Engineer: The target is the copper chaperone PCu(A)C from Roseisolibacter, possibly just one domain of it: MYVAFALLADAANVAVDGKLNILGVFDALHAASFPAVHPRVNLVARFKGQASDVGTHRLGLQVTGPGGATLLGHEAQLNIQALPAGVTDVDIPLVQTFDLPLERPGPHTVLLLLDGRVVAQLPLAVQGTGAAPVPAFQPPPGTLLS

The starting design is a 71-residue minibinder: SVSKEIYDEVLAKAKEVKEEVIEEGYDEDDIFLILDEYTISILVIDKKNNKELLYQFFPGGYYIMFIFPLN

Modelled complex:
Amino acid sequence: MYVAFALLADAANVAVDGKLNILGVFDALHAASFPAVHPRVNLVARFKGQASDVGTHRLGLQVTGPGGATLLGHEAQLNIQALPAGVTDVDIPLVQTFDLPLERPGPHTVLLLLDGRVVAQLPLAVQGTGAAPVPAFQPPPGTLLS
Amino acid sequence: SVSKEIYDEVLAKAKEVKEEVIEEGYDEDDIFLILDEYTISILVIDKKNNKELLYQFFPGGYYIMFIFPLN
């Protein structure tokens, strides 16, 4: 089983007819200061395979920052149920939504893993937007708005 | 847009799976059928095992189930 494509987007979902709805594809993020959290990043992928790929798989999402530091690691179980009659190929749309902690600007990598194997590797450029020196921290979203 | 026939078929499968989840011993109050114009999902909150199950349904009786930690 392999990934036909993978990308990052502002929004995505999978319709009941199996179509992907994808809005705002990107490969770069901006933050005013660091550390920061970029909310609701969507990893969108389409898996292709065969009937022998029906069953349980380990799905992994990993993000690494400059110098290879791990910023995020999530694991999930992907259960592929029996294929419909007359269908011989697995074709699985995937949307994974996550909040991304960012420690500093520079090249990042989003990794999609299937059964411990990297099946997609997405470069993500993280850029600072200001010249102003900022604190080493950024207040969490929704801090004490009264 | 998605046809009504396809939507109703996928919804019928999702309801079938919801009943199977109840039969497995999950509390019905922790099982959520989520219906959007384009998507049909089931969310199961499993506080005992500190996890969530997310089912996503497609035409032909096909579905995917994700498991996420609650923390």

What does the site look like?

Analyst: It is mostly strands, including target His74 to Asn79 and Ile92 to Thr97, plus loop residues such as Val16, Asp17 and Gln81. The binder's fourth strand lays Tyr62, Ile64 and Phe66 against target Ile92, Leu78 and Leu94, respectively, while binder Val2 and Phe58 meet target Val16 and Val14. All structures and binding outcomes here are predictions, with no affinity measurements behind them.

Engineer: What does I40F+F57A do?

Analyst: It is predicted to diminish binding. Binder Ile40 and Phe57, in the second and third strands, have no consistent hold on the target, and the mutant cannot be placed reliably. Changing their bulk may disturb the binder's own fold.

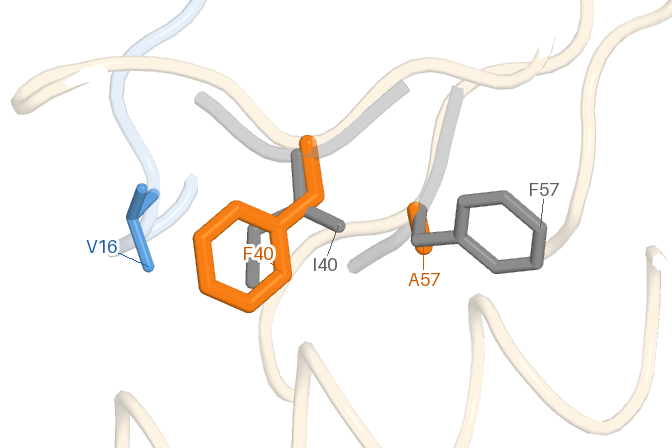
I40F+F57A near target Val16, with old side chains gray, new ones orange and target residues blue. Each close-up shows one of several predicted models, with close polar atoms joined by dashes; a bond that most other predictions lack is treated as absent in the text.

Engineer: And Y38D?

Analyst: Predicted binding is essentially unchanged. Binder loop residue Tyr38 only grazes target Val14 and Val16, and aspartate still brushes Val16, so the ring seems to contribute little.

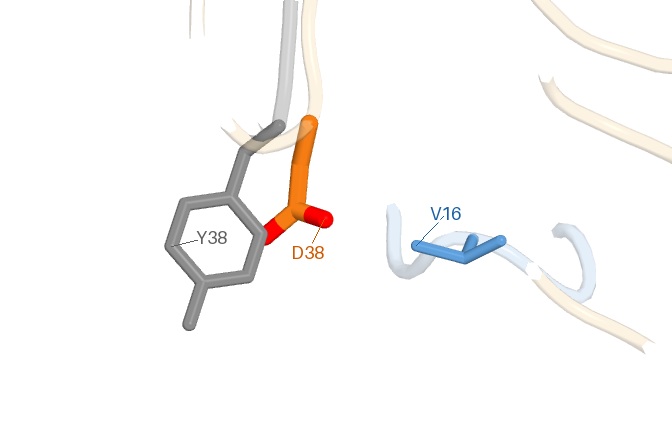
Y38D near target Val16, with the old binder overlaid on the new pose.

Engineer: How about I40M+Y62D+I67Y?

Analyst: This mutant is predicted to diminish binding. In the incumbent, binder Tyr62 rests on target Ile92, binder Ile67 skims target Glu75 and Ala76, and binder Ile40 makes no lasting contact. The new pose is too uncertain to single out a cause.

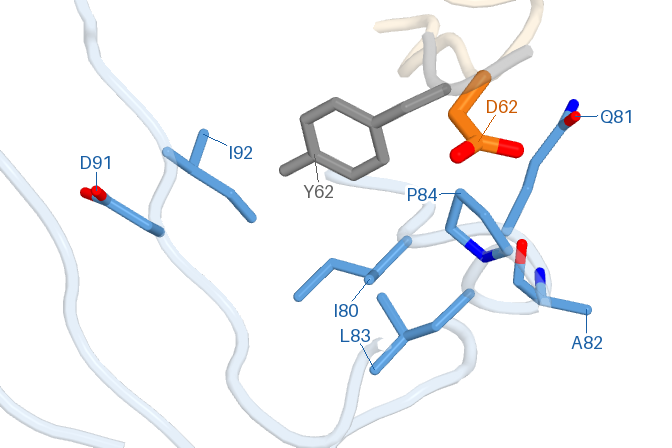
Y62D near target Ile80, Gln81, Asp91 and Ile92.

Engineer: What about Y7R+I40M+G60Y?

Analyst: Binding is predicted to stay about level. None of these binder positions engages the target steadily beforehand. Arg7, in the helix, now brushes target Val16, loop residue Tyr60 grazes target Asp17 and Pro84, and Met40 stays uninvolved. Binder Tyr62 also reaches target Ile80, to no evident benefit.

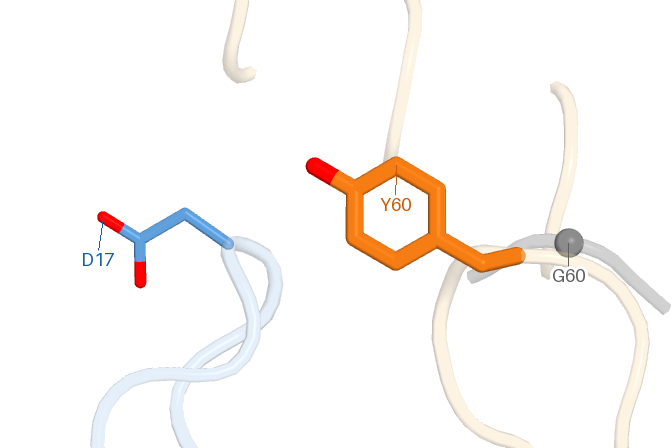
G60Y near target Asp17, with the old binder overlaid on the new pose.

Engineer: And Y7M+T39D+F57R?

Analyst: Together they are predicted to diminish binding. The original residues make no stable target contacts, and the mutant has no dependable pose. New charges in the binder's second and third strands may be poorly accommodated, but the contacts cannot tell us.

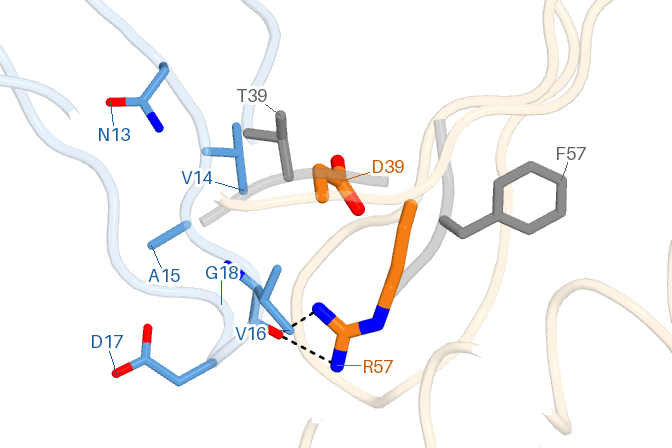
T39D+F57R near target Asn13 through Gly18.

Engineer: What happens with T39Y+Y62V?

Analyst: The pair is predicted to diminish binding. It adds a ring at binder position 39, previously uninvolved, and removes the one lying against target Ile92. With the resulting placement uncertain, either mutation could be responsible.

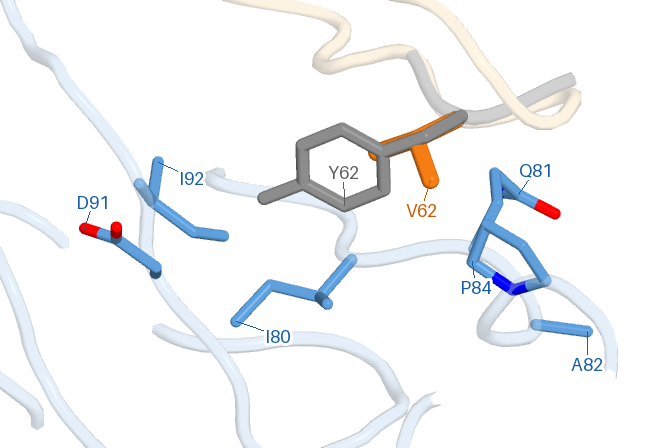
Y62V near target Ile80, Gln81 and Ile92, with the mutant overlaid on the earlier pose.

Engineer: And Y38F+Y62E+F68I?

Analyst: The prediction is little change in binding, though the pose is unreliable. Besides replacing the tyrosine against target Ile92, this alters binder residues that only skim the target, Tyr38 at Val14 and Val16, and Phe68 at Gln96. The contacts do not explain the tie.

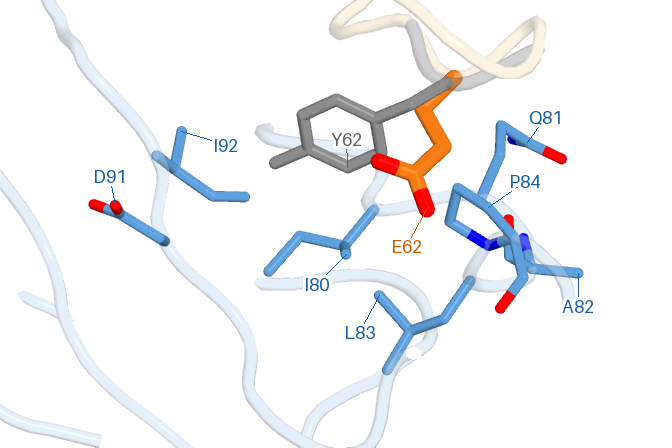
Y62E near target Gln81, Asp91 and Ile92, with the mutant overlaid on the earlier pose.

Engineer: What does I64V do?

Analyst: It leaves predicted binding much the same. Binder Ile64 leans on target Leu78, whereas the shorter valine leans on target Leu94. One hydrophobic contact apparently substitutes for another, so the starting design remains the incumbent.

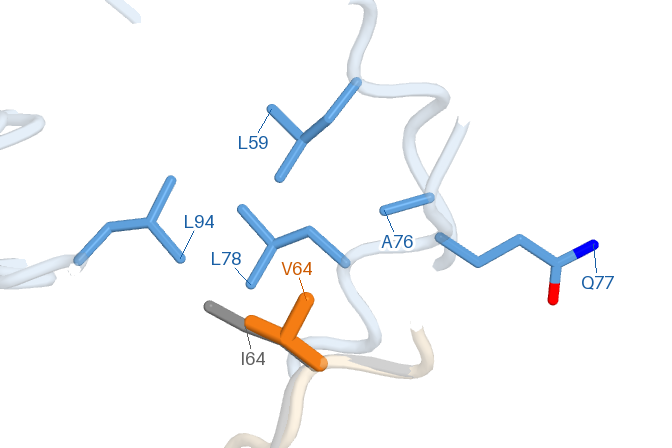
I64V among target Leu59, Leu78 and Leu94, with the old binder overlaid on the new pose.

Engineer: How about T39S+Y62N?

Analyst: It is predicted to boost binding greatly, and becomes the incumbent. Binder Asn62 keeps the contact with target Ile92 and adds a hydrogen bond to the backbone of target Gln81. Binder Ser39 lightly touches target Val14 and Val16, which threonine did not do consistently. Binder Ile64 also gains target Leu59 and Leu94, and binder Ile6 meets target Asp17. A short, neutral amide plausibly suits the exposed backbone, but neither mutation is seen alone, so they share the credit.

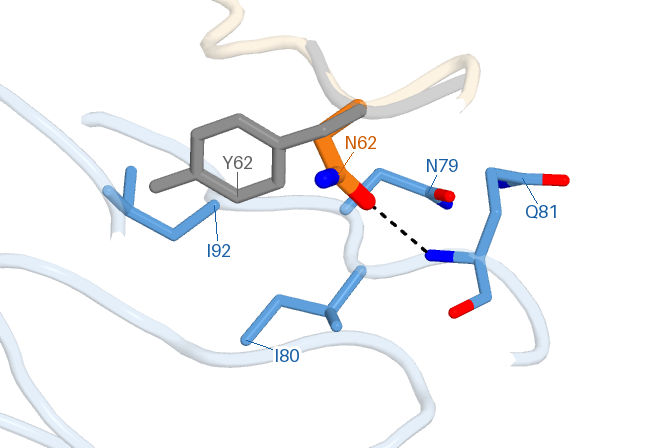
Y62N near target Asn79, Ile80, Gln81 and Ile92, with the old binder overlaid on the new pose.

Engineer: On that background, what about F68Y?

Analyst: This mutation is predicted to boost binding, and is carried forward. Binder Phe68, in the fourth strand, has no firm partner in the incumbent. Tyrosine sits against target His74 and hydrogen-bonds to target Gln96, while binder Tyr38 gains contact with target Ala15. The only chemical addition is a hydroxyl, which probably anchors the ring among these polar neighbours.

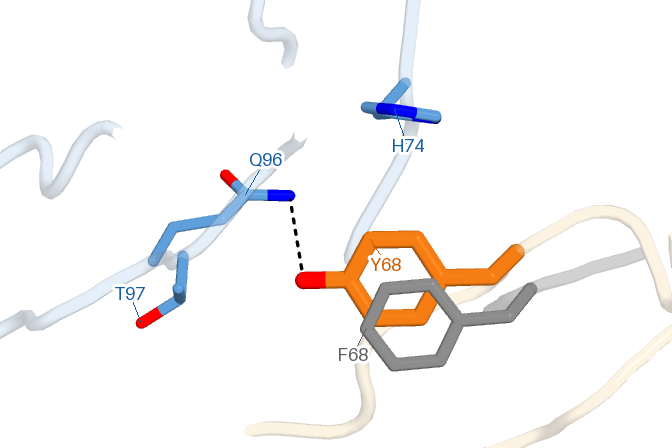
F68Y beside target His74, Gln96 and Thr97.

Engineer: And S1N+M65F+I67V?

Analyst: They are predicted to diminish binding sharply. Binder positions 65 and 67 keep their backbone hydrogen bonds to target Gln77 and Glu75, and Phe65 touches Gln77 as methionine did. However, Val67 loses side-chain contact with Glu75, binder Ile64 loses target Leu94, and the binder's first residue stops brushing target Asp17. Strand pairing alone seems insufficient when the surrounding packing loosens.

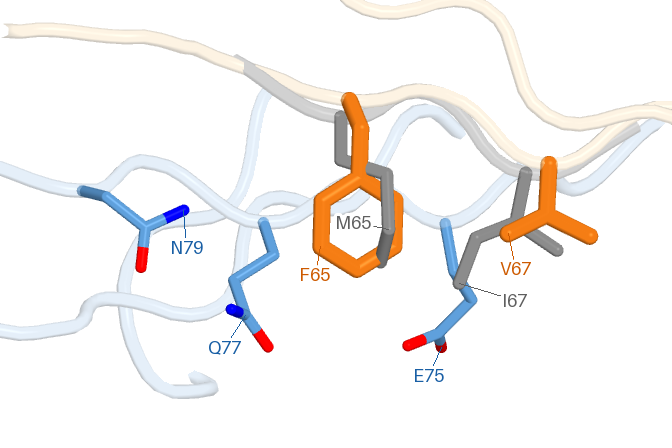
M65F+I67V near target Glu75, Gln77 and Asn79.

Engineer: What about V10Y+Q56W+Y68S?

Analyst: This combination is predicted to diminish binding severely, and no credible pose emerges. Large rings replace binder Val10, which rests on target Val16, and binder Gln56, which skims target Val95. Serine is also probably too short to reproduce binder Tyr68's contacts with target His74 and Gln96. Crowding and lost anchoring may both contribute.

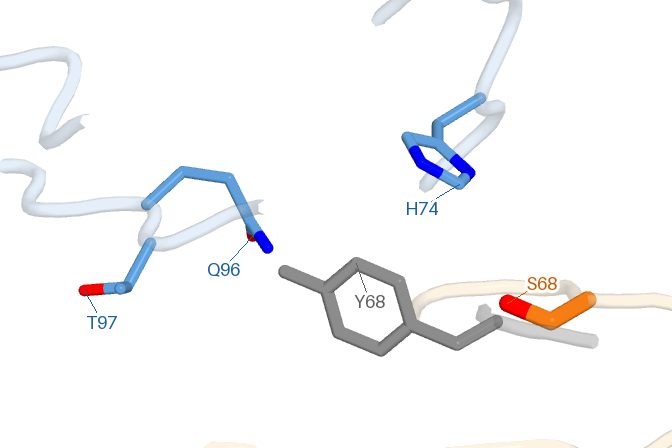
Y68S near target His74, Gln96 and Thr97.

Engineer: And Y63H+I64M+F66A?

Analyst: These are predicted to diminish binding by a wide margin. Binder Phe66 covers target Ala76, Leu94 and Gln96, whereas alanine merely grazes target His74 to Ala76. Binder Met64 picks up Ala76 and Gln96 but loses target Leu78, and binder Tyr68 loses its bond to Gln96. Binder His63 adds a hydrogen bond to target Asn79, and binder Pro59 meets target Gly18. Those gains apparently cannot offset the disrupted hydrophobic centre.

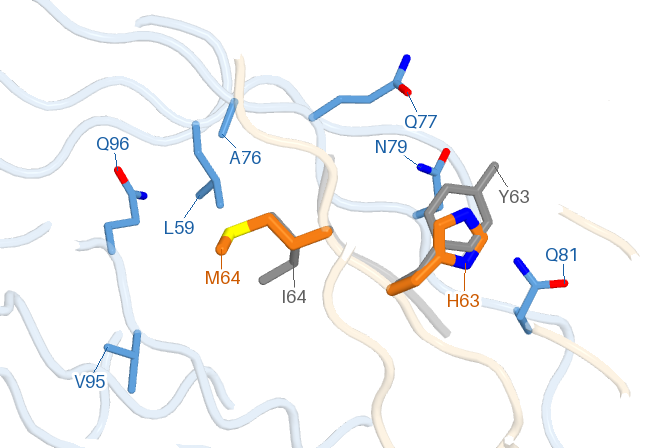
I64M+Y63H near target Leu59, Ala76, Asn79 and Gln96.

Engineer: What does I67K do?

Analyst: Predicted binding hardly moves. Lysine keeps the backbone hydrogen bond to target Glu75 but loses isoleucine's side-chain contact, and no salt bridge appears despite the opposite charges. Binder Tyr38 also lets go of target Ala15. Position 67 seems to serve mainly through its backbone.

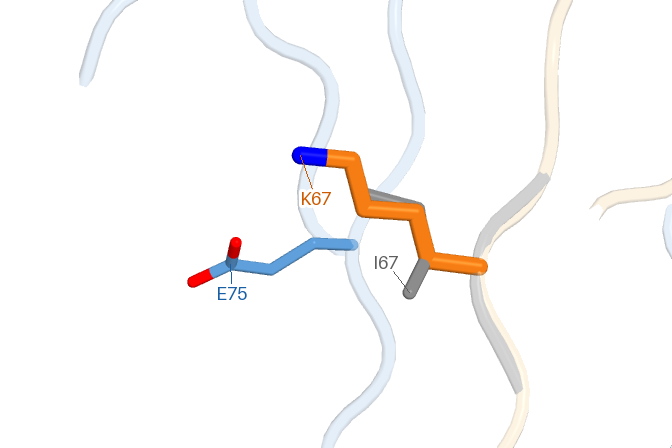
I67K beside target Glu75.

Engineer: How about I6E+Y38D+P59E?

Analyst: The mutant is predicted to boost binding and takes over as incumbent. Binder Pro59 rests against target Val16 and Asp17, whereas Glu59 keeps Asp17 and forms a backbone hydrogen bond with Val16. Removing proline frees a backbone NH, which may explain this. Binder Asp38 retains tyrosine's contact with target Ala15 and backbone bond to Val16. Binder Glu6 still touches Asp17, now bringing like charges together, so not all the mutations necessarily help.

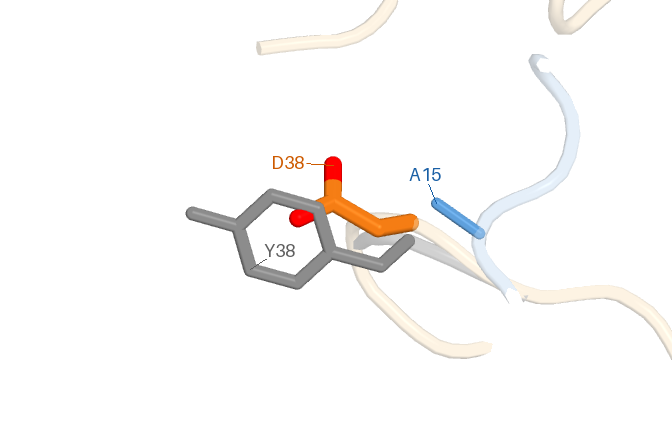
Y38D beside target Ala15.

Engineer: And F57H+Y63W+F66M?

Analyst: That set is predicted to diminish binding steeply, with no trustworthy placement. Binder Phe57 only brushes target Val16, but binder Tyr63 pairs with target Asn79, and binder Phe66 covers target Ala76, Leu94 and Gln96. This fits a need for the ring at 66, although position 63 changes alongside it again.

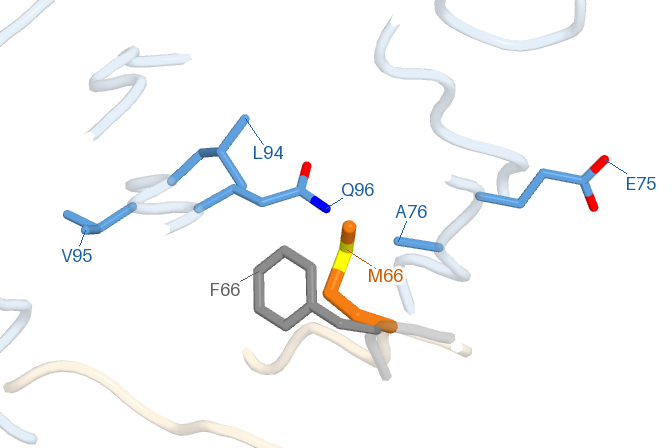
F66M near target Ala76, Leu94 and Gln96, with the mutant overlaid on the earlier pose.

Engineer: What about N62K+Y63K?

Analyst: The lysines are predicted to diminish binding heavily. Binder position 62 loses target Ile92 and the bond to target Gln81's backbone, while position 63 leaves target Asn79 to hydrogen-bond with Gln81. The pose shifts: binder Met65 now pairs with Asn79, binder Ile64 trades target Leu59 for Ile92, and binder Lys13 loses its bond to Gln81. The strand appears to slip out of register.

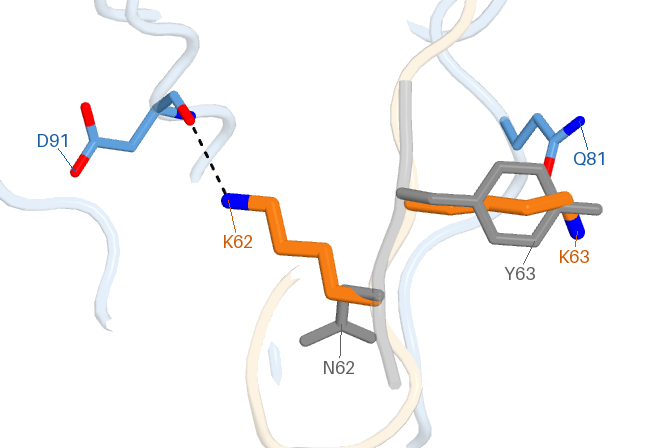
N62K+Y63K near target Gln81 and Asp91, with the old binder overlaid on the new pose.

Engineer: And E59S?

Analyst: It is predicted to make no real difference to binding, so the incumbent stays. Like glutamate, binder Ser59 forms the backbone hydrogen bond with target Val16 and touches target Asp17. This suggests the backbone matters more here than the charge.

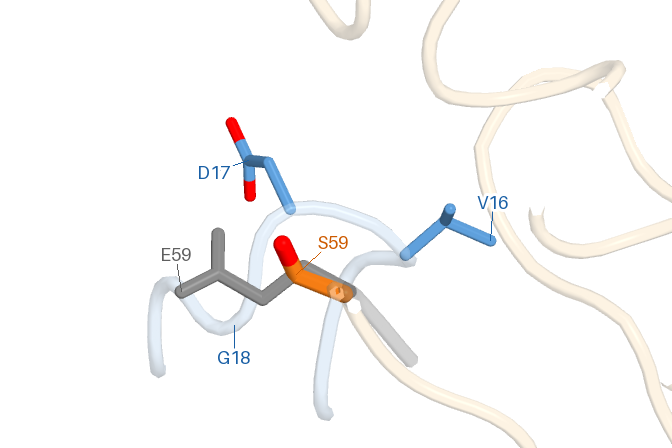
E59S near target Val16, Asp17 and Gly18.

Engineer: Which design comes out best?

Analyst: The one carrying I6E+Y38D+T39S+P59E+Y62N+F68Y, with a confidently modelled interface and far better predicted binding than the start: SVSKEEYDEVLAKAKEVKEEVIEEGYDEDDIFLILDEDSISILVIDKKNNKELLYQFFEGGNYIMFIYPLN

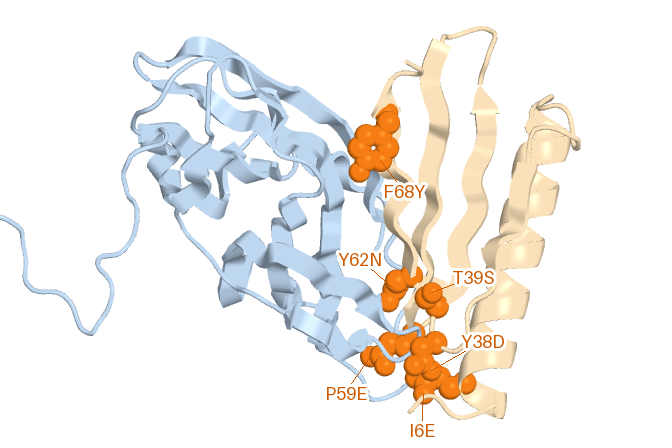
The final complex, with the target pale blue, the binder pale orange and the side chains that differ from the start as orange spheres.

Engineer: So what does this target want from a binder?

Analyst: The predictions favor a strand paired along the target's edge, with binder positions 63, 65 and 67 making backbone hydrogen bonds to target Asn79, Gln77 and Glu75. Between them, they favor a branched hydrophobic residue at 64 against target Leu59, Leu78 and Leu94, and phenylalanine at 66 over target Ala76, Leu94 and Gln96. Polar anchors suit the ends: binder Asn62 for target Gln81's backbone, and binder Tyr68 for target His74, Gln96 and the backbone of Thr97.

Around target Val16, they favor hydrophobic contact from binder Val2, Val10, Ile40 and Phe58, plus backbone bonds from binder positions 38 and 59, with glutamate or serine at 59 rather than proline. Binder mutations to avoid, though each appears only in combination, include removing the rings at 66 or 68, enlarging Val10, and putting lysines at 62 and 63.